# Shaping a nanobody against a DUF4440 protein

The target is a DUF4440 domain-containing protein from Actinomycetes, possibly just one domain of it: MTAREEVVRHHRVIERWLSGEPGQEFAEFERAHADAFTLTGPDGRTLEREQVMRQVRDLRGAAPGLRIEIRDVRVVAESGPLLVAAYQEWQEGGARRSTVVFRRAGEELRWLHLQETWLNPPA

The starting nanobody, numbered sequentially rather than by an antibody scheme: EVQLVESGGGLVQPGGSLRLSCAASGFTLDSYIMAWFRQAPGKEREGVSGILPFFYTAYYADSVKGRFTISSDNAKNTVYLQMNSLRPEDTAVYYCARVATDLRSWENPDGVDYWGKGTLVTVSS

In silico complex, binder last:
């Protein structure tokens, strides 16, 4: 599993969950994240794994028709069980630049920390 | 207690701009859809724009696409509506709304569980 493949895969899971697609399980989203996962959004707040899981679970079907385009995935560094990648996330209404720290788990990459900033701040 | 407090309404000439703010308290934006609705005299309340703040995902009525921009500052628990290229047809009371978590459509007023008091926008030459 490459970093690009995992970033794309994860965002397709998010799209399906937010569209309310039958058969998309929340467990697929949840298992992507390491136990110590944290998310720092572009507003500077950091959320812990439990908060993120609870909030995303509550949003099934909340964004029908959402399309997320992933651009410019780049591996920044690899060391032992850790892989750091950067990418852009584009949606109608805005774009974010993200850095993710992955932890290897067998052939899979688990999201350990995600830091986001605005590429184009909203108006 | 949940409160939604709008500000920023006023009188503006056609072609002008206004920025509305909705300060939320008693809950965090992250698990909700937030929306702006408007009601012109003699008309039913209609959806203008919606946002899913956790993902920063925005929705717009066709009549405002390209002219209005919804956004949020999640740290300030505040939603904004930037209104550009205003037309007389945009004259209305604008309401901030929290959409109930068990509803999926931002534009359905029956899905709203809390309304703000509204702020009047008048577009007149």

Every structure and outcome here comes from computer modelling, and none is measured at the bench.

## CDR3, CDR1 and the target's Gln55 to Ala62 stretch

We begin with two substitutions in the binder's CDR3, Thr101Lys and Arg104Phe. Thr101 has no steady partner, and Arg104 rests against target Gly61. Together they are predicted to strengthen binding, and this design becomes the incumbent, the best so far, on which we build. Lys101 forms a salt bridge with target Asp58, while Phe104 spreads over target Leu59, Gly61 and Ala62. A charge finds its complement and a ring finds a nonpolar patch, so either could be helping.

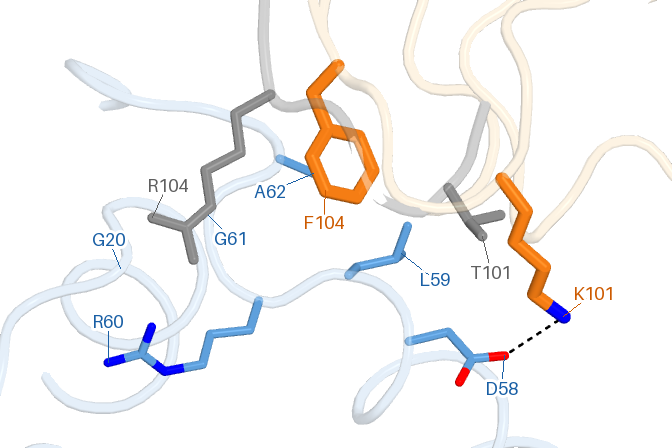
Arg104Phe and Thr101Lys near target Asp58, Leu59, Gly61 and Ala62, with old side chains gray, new ones orange and target residues blue. Each close-up shows one of several predicted models, with close polar atoms joined by dashes; the text counts only contacts that most of the models share.

The second trial turns to CDR1 with Ser31Asp and Ile33Val. Ser31 only grazes target Gln55, Asp58 and Leu59, and Ile33 grazes target Ala62. Predicted binding holds about level, so the incumbent stays. Asp31 hydrogen-bonds to target Gln55, but binder Asp30 stops nestling against that residue, and Val33 remains marginal. Gains and losses may simply cancel.

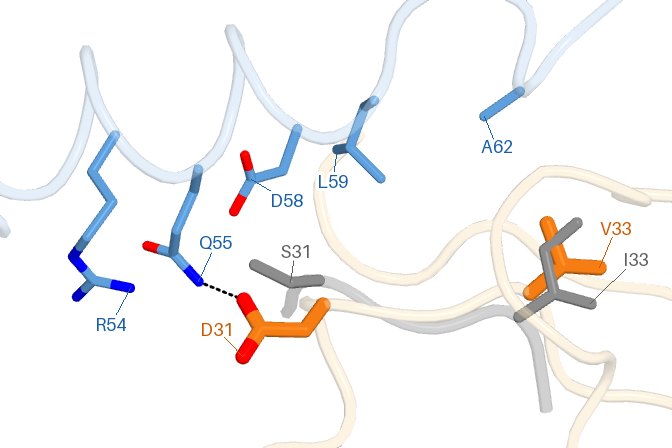
Ser31Asp and Ile33Val beside target Gln55, Asp58, Leu59 and Ala62.

Now take Ser31Gln with Lys101His, changing that lightly engaged serine and the lysine paired with target Asp58. The pair is predicted to weaken binding and is dropped. Gln31 leans on target Gln55 as binder Asp30 loses its hold there, and His101 hardly reaches target Asp58. Histidine is shorter than lysine and mostly neutral, so the missing salt bridge is a plausible cause.

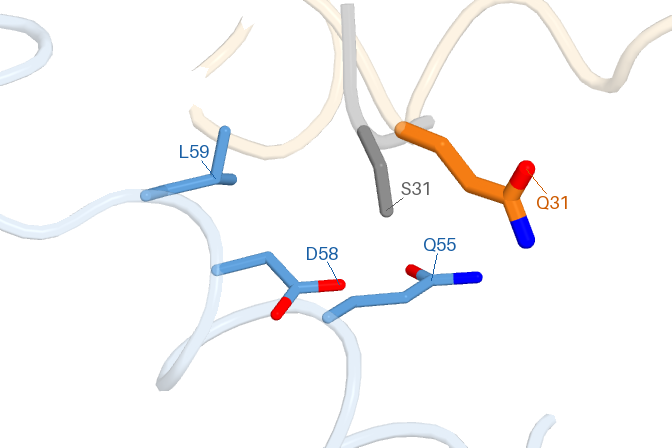
Ser31Gln beside target Gln55, Asp58 and Leu59.

Trial four combines Tyr59Glu in CDR2 with Phe104Leu. The tyrosine skims target Ala62, Ala63 and Pro64, and the phenylalanine covers target Leu59, Gly61 and Ala62. This is predicted to weaken binding sharply, and we keep neither. Glu59 lies against target Ala63, while Leu104 merely brushes the loop and no longer reaches target Leu59. That shallow surface may need a broad ring, though the new acid could share the blame.

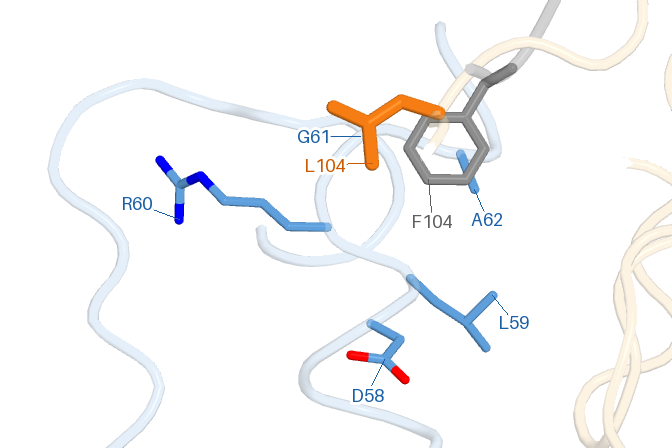
Phe104Leu beside the target stretch from Asp58 to Ala62.

## Target Arg45 and the surfaces facing CDR2

Next come Asp30Ser and Tyr56Phe. Asp30 makes a salt bridge with target Arg45 and a hydrogen bond with target Gln55, while Tyr56 sits against target Pro42 and Trp118. Predicted binding falls steeply, and the incumbent stands. Phe56 keeps the tyrosine's partners, and Ser30 still bonds to target Gln55, but the salt bridge is gone. The lost charge is the likelier explanation, although we cannot separate it from the lost tyrosine hydroxyl.

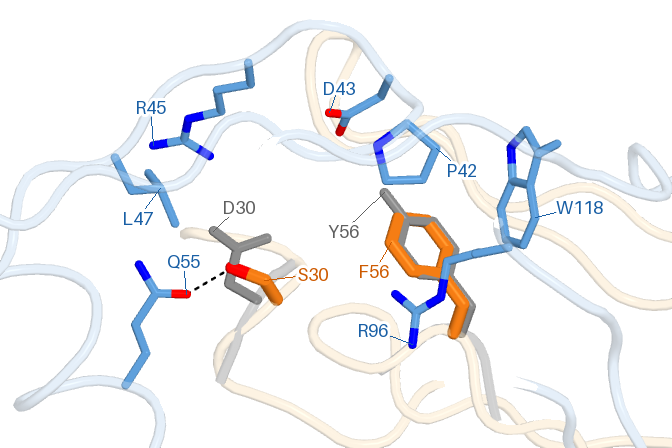
Tyr56Phe and Asp30Ser among target Pro42, Arg45, Gln55 and Trp118.

Trial six brings Ser31Thr, Phe55Met and Lys101Tyr. Ser31 is peripheral, Lys101 pairs with target Asp58, and Phe55 fits among target Ile14, Leu18, Val56 and Leu59. The combination is predicted to weaken binding greatly and is discarded. Thr31 gains contact with target Gln55 and Leu59, but Met55 retains only Leu18 of that hydrophobic cluster, and Tyr101 offers target Asp58 just a hydrogen bond. A poorly filled pocket and a lost charge pair probably outweigh the gain.

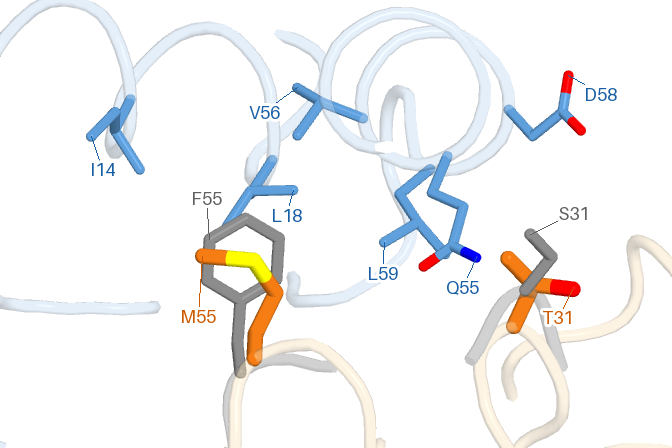
Phe55Met and Ser31Thr near target Ile14, Leu18, Gln55, Val56 and Leu59.

What about Phe55Val, Tyr59Glu and Lys101Gln? These replace the ring in the target's hydrophobic cluster, the tyrosine beside target Ala63 and the partner of target Asp58. They are predicted to weaken binding severely, so the incumbent remains. The model cannot place this binder reliably, leaving no new contacts to read. Valine may be too small and glutamine lacks the charge, but no single substitution can be blamed.

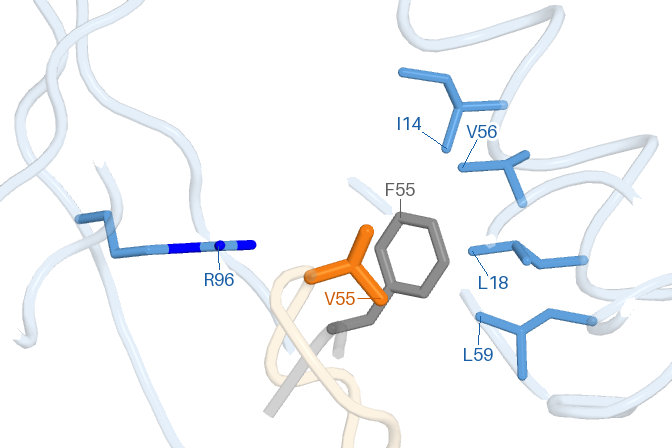
Phe55Val with target Ile14, Leu18, Val56 and Leu59.

Trial eight pairs Tyr56Trp, at the site against target Pro42 and Trp118, with Phe104Pro, at the site over target Leu59, Gly61 and Ala62. The pair is predicted to weaken binding and is set aside. Trp56 extends its reach to target Gly41 and Arg96, whereas Pro104 holds only target Ala62. Proline covers little surface and constrains the backbone, which may cost more than the larger ring brings.

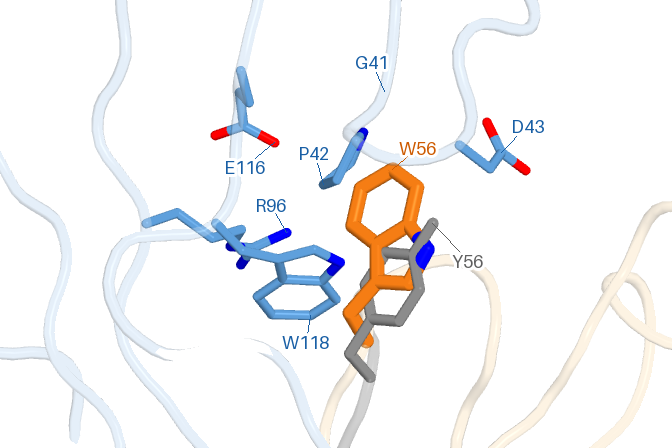
Tyr56Trp near target Gly41, Pro42, Arg96 and Trp118.

## The rim of the interface

In trial nine, Ile33Val returns alongside Ala58Thr in CDR2. Ile33 grazes target Ala62, and Ala58 has no steady partner. These substitutions are predicted to strengthen binding, and both enter the incumbent. Val33 still only grazes target Ala62, and Thr58 just reaches target Glu92. Elsewhere, binder Tyr59 hydrogen-bonds to the backbone of target Pro64, Tyr56 meets target Arg96, and Asp73 no longer sits near the like charge of target Asp43. The binder may be seated better, but similar shifts appeared in trials two and three without benefit, so the contacts leave the gain largely unexplained.

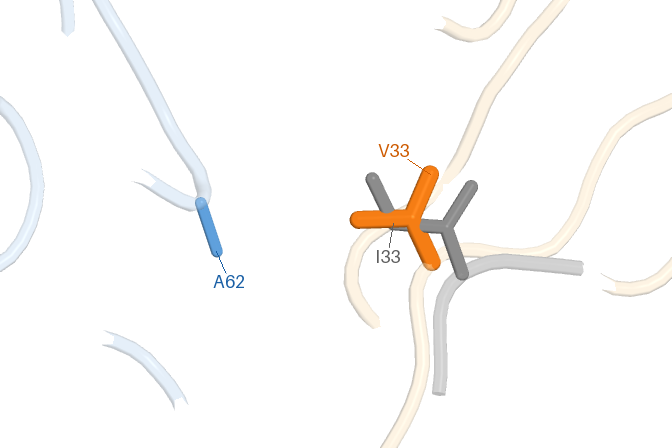
Ile33Val beside target Ala62.

We follow with Asp30Glu, Ala100Ser and Asp110Asn. Asp30 pairs with target Arg45, while the other two, in CDR3, make no steady contact. The trio is predicted to strengthen binding and gives us a new incumbent. Glu30 preserves the salt bridge, and Ser100 and Asn110 stay clear of the target. A longer acid might reach more comfortably, or CDR3 might settle differently, but the contacts do not tell us.

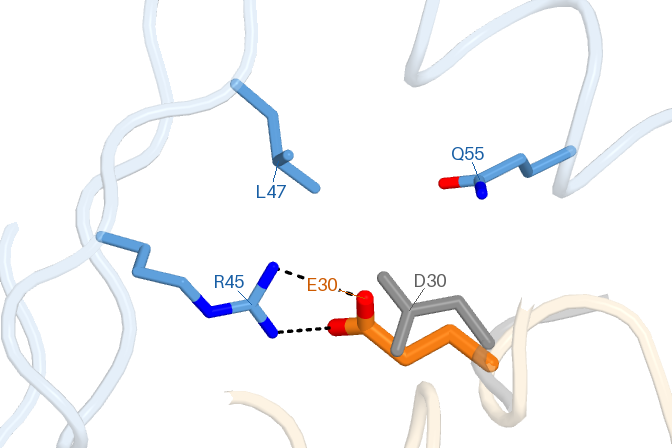
Asp30Glu near target Arg45, Leu47 and Gln55.

## CDR2, CDR1 and their partners

Trial eleven makes Leu52Ile, Tyr56Glu and Tyr59Phe. Leu52 touches target Leu18, Leu59 and Ala62, and Tyr56 touches target Pro42, Arg96 and Trp118. Tyr59 now hydrogen-bonds to the target backbone at Ala63 and Pro64. The set is predicted to weaken binding substantially and goes no further. Glu56 does form a salt bridge with target Arg96, but Ile52 loses target Leu18, and Phe59 has no hydroxyl for those hydrogen bonds. Binder Phe55 also loses its backbone bond to target Gln91. A new charge pair apparently cannot make up for the disturbed fit.

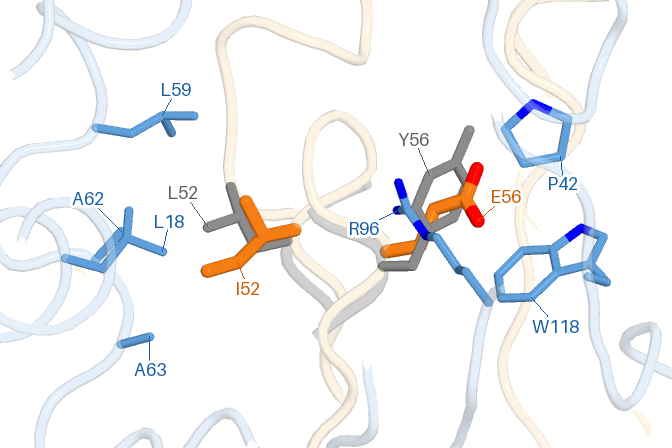
Tyr56Glu and Leu52Ile among target Leu18, Pro42, Leu59, Ala62, Arg96 and Trp118.

Then come Glu30Val and Ser31Leu, replacing the partner of target Arg45 and a serine that skims target Gln55 and Leu59. They are predicted to weaken binding by a wide margin, and neither is kept. The binder docks differently, with Val30 on target Leu59 and Leu31 on target Ala63 and Leu66. Swapping a charged anchor for a greasy patch may favor this other arrangement.

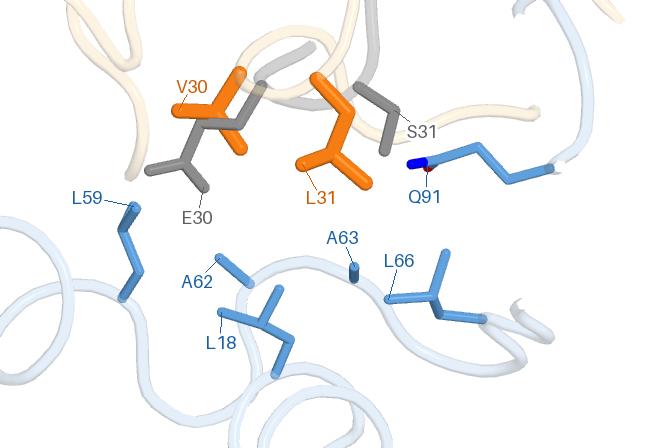
Ser31Leu and Glu30Val near target Leu59, Ala63 and Leu66, with the old binder laid onto the new pose.

## CDR3 and CDR2, near and away from the target

Trial thirteen tests Asn108Asp and Pro109Val, at CDR3 positions with no steady target contact. Predicted binding is essentially unchanged, and so is the incumbent. Neither new side chain engages the target, which probably explains the indifference.

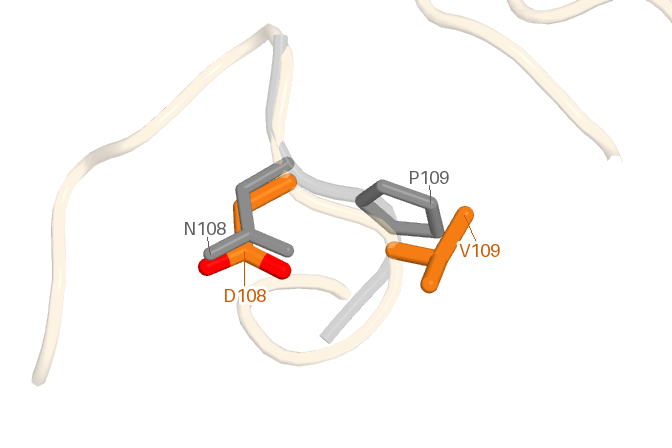
Asn108Asp and Pro109Val, with no target residue close enough to draw.

Now Pro109Val joins Phe54Leu and Phe104Tyr. Phe54 lies across target Leu47, Val52, Gln55, Val56 and Leu59, while Phe104 covers target Leu59, Gly61 and Ala62. The prediction is for about the same binding, so the incumbent holds. Leu54 keeps only target Leu59, Tyr104 retains the ring's contacts and adds a hydrogen bond to the backbone of target Asp58, and Val109 stays away. Either the new bond offsets the lost packing, or position 54 is more forgiving than it looks.

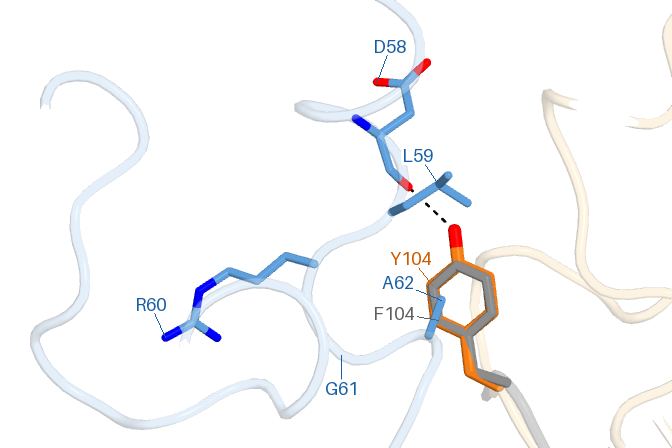
Phe104Tyr beside the target stretch from Asp58 to Ala62.

In trial fifteen we have Phe55Leu and Tyr56Lys. Phe55 fills the cluster around target Ile14 and Leu18 and bonds through its backbone to target Gln91 and Arg96. Tyr56 lies against target Pro42, Arg96 and Trp118. The pair is predicted to weaken binding drastically and is dropped. No trustworthy docked arrangement emerges, so we can only suppose that leucine underfills the pocket or that target Arg96 repels the lysine.

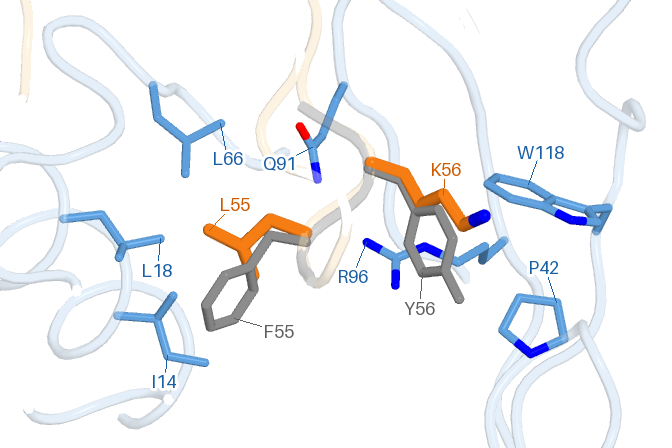
Phe55Leu and Tyr56Lys near target Ile14, Leu18, Arg96 and Trp118, with the variant laid onto the earlier design's pose.

Next, Pro109Val is paired with Gly111Ala, where neither original residue has a steady partner. The incumbent stays, as predicted binding hardly moves. The replacements also sit apart from the target, suggesting that this stretch tolerates modest changes.

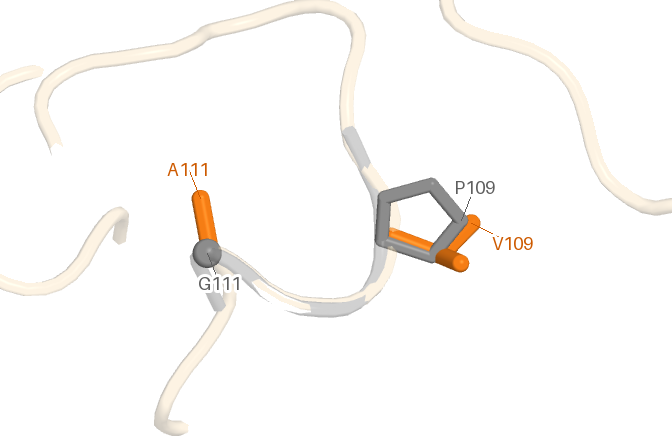
Pro109Val and Gly111Ala, with no target residue near enough to show.

Trial seventeen combines Thr57Asp with Phe104Tyr. Thr57 touches target Leu66 and hydrogen-bonds to target Gln91, while Phe104 covers its patch around target Gly61. This is predicted to weaken binding markedly, and we keep neither. Asp57 still touches target Leu66 but loses the hydrogen bond, Tyr104 slips off target Leu59, and binder Tyr59 loses its bonds to the target backbone. Since Tyr104 was tolerated in trial fourteen, suspicion falls on Asp57, a charge beside a hydrophobic residue.

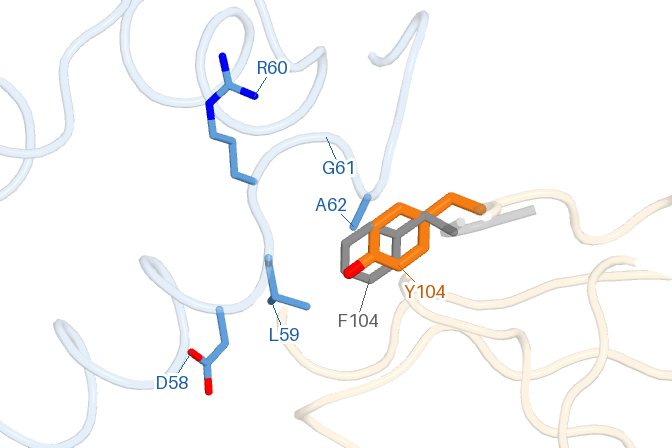
Phe104Tyr near target Asp58, Leu59, Gly61 and Ala62.

Consider Leu52Lys with Lys101Ala. Leu52 nestles among target Leu18, Leu59 and Ala62, and Lys101 pairs with target Asp58. A large drop in binding is predicted, leaving the incumbent in place. The model finds no dependable placement for this variant. Burying a charge among nonpolar residues and removing a salt bridge could each contribute.

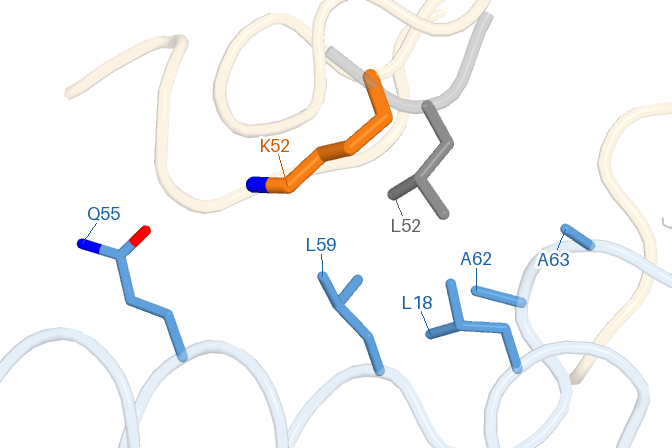
Leu52Lys with target Leu18, Leu59 and Ala62.

## The whole interface

The best design is the one from trial ten, carrying Asp30Glu, Ile33Val, Ala58Thr, Ala100Ser, Thr101Lys, Arg104Phe and Asp110Asn. It is predicted to bind far more strongly than the starting nanobody, and its interface is modelled with confidence.

Its sequence is: EVQLVESGGGLVQPGGSLRLSCAASGFTLESYVMAWFRQAPGKEREGVSGILPFFYTTYYADSVKGRFTISSDNAKNTVYLQMNSLRPEDTAVYYCARVSKDLFSWENPNGVDYWGKGTLVTVSS

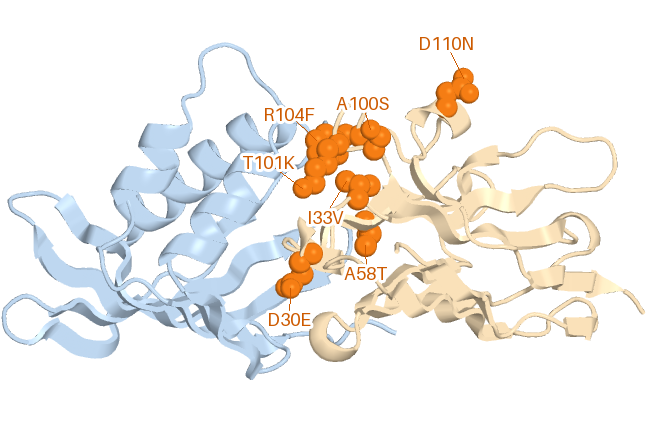
The final complex, with the target pale blue, the binder pale orange and side chains that differ from the start as orange spheres.

So what does this target want? The predictions favor a hydrophobic CDR2 core, with binder Leu52 and Phe55 against the cluster around target Leu18 and Leu59, and a ring at 56 against target Pro42, Arg96 and Trp118. Binder Phe54 adds broad contact, though leucine passes in one combination. Thr57 and Tyr59 supply hydroxyls for target Gln91 and the target backbone at Ala63 and Pro64. Around that core, the predictions favor an acid at binder position 30 for target Arg45, lysine at 101 for target Asp58, and an aromatic ring at 104 over target Leu59, Gly61 and Ala62.

They disfavor designs that give up either salt bridge, remove the ring at 55 or 104, or put charges at binder positions 52, 56, 57 or 59. Changes at 108, 109 and 111 make little predicted difference. Because these substitutions all come in groups, the overall pattern is firmer than the verdict on any one residue.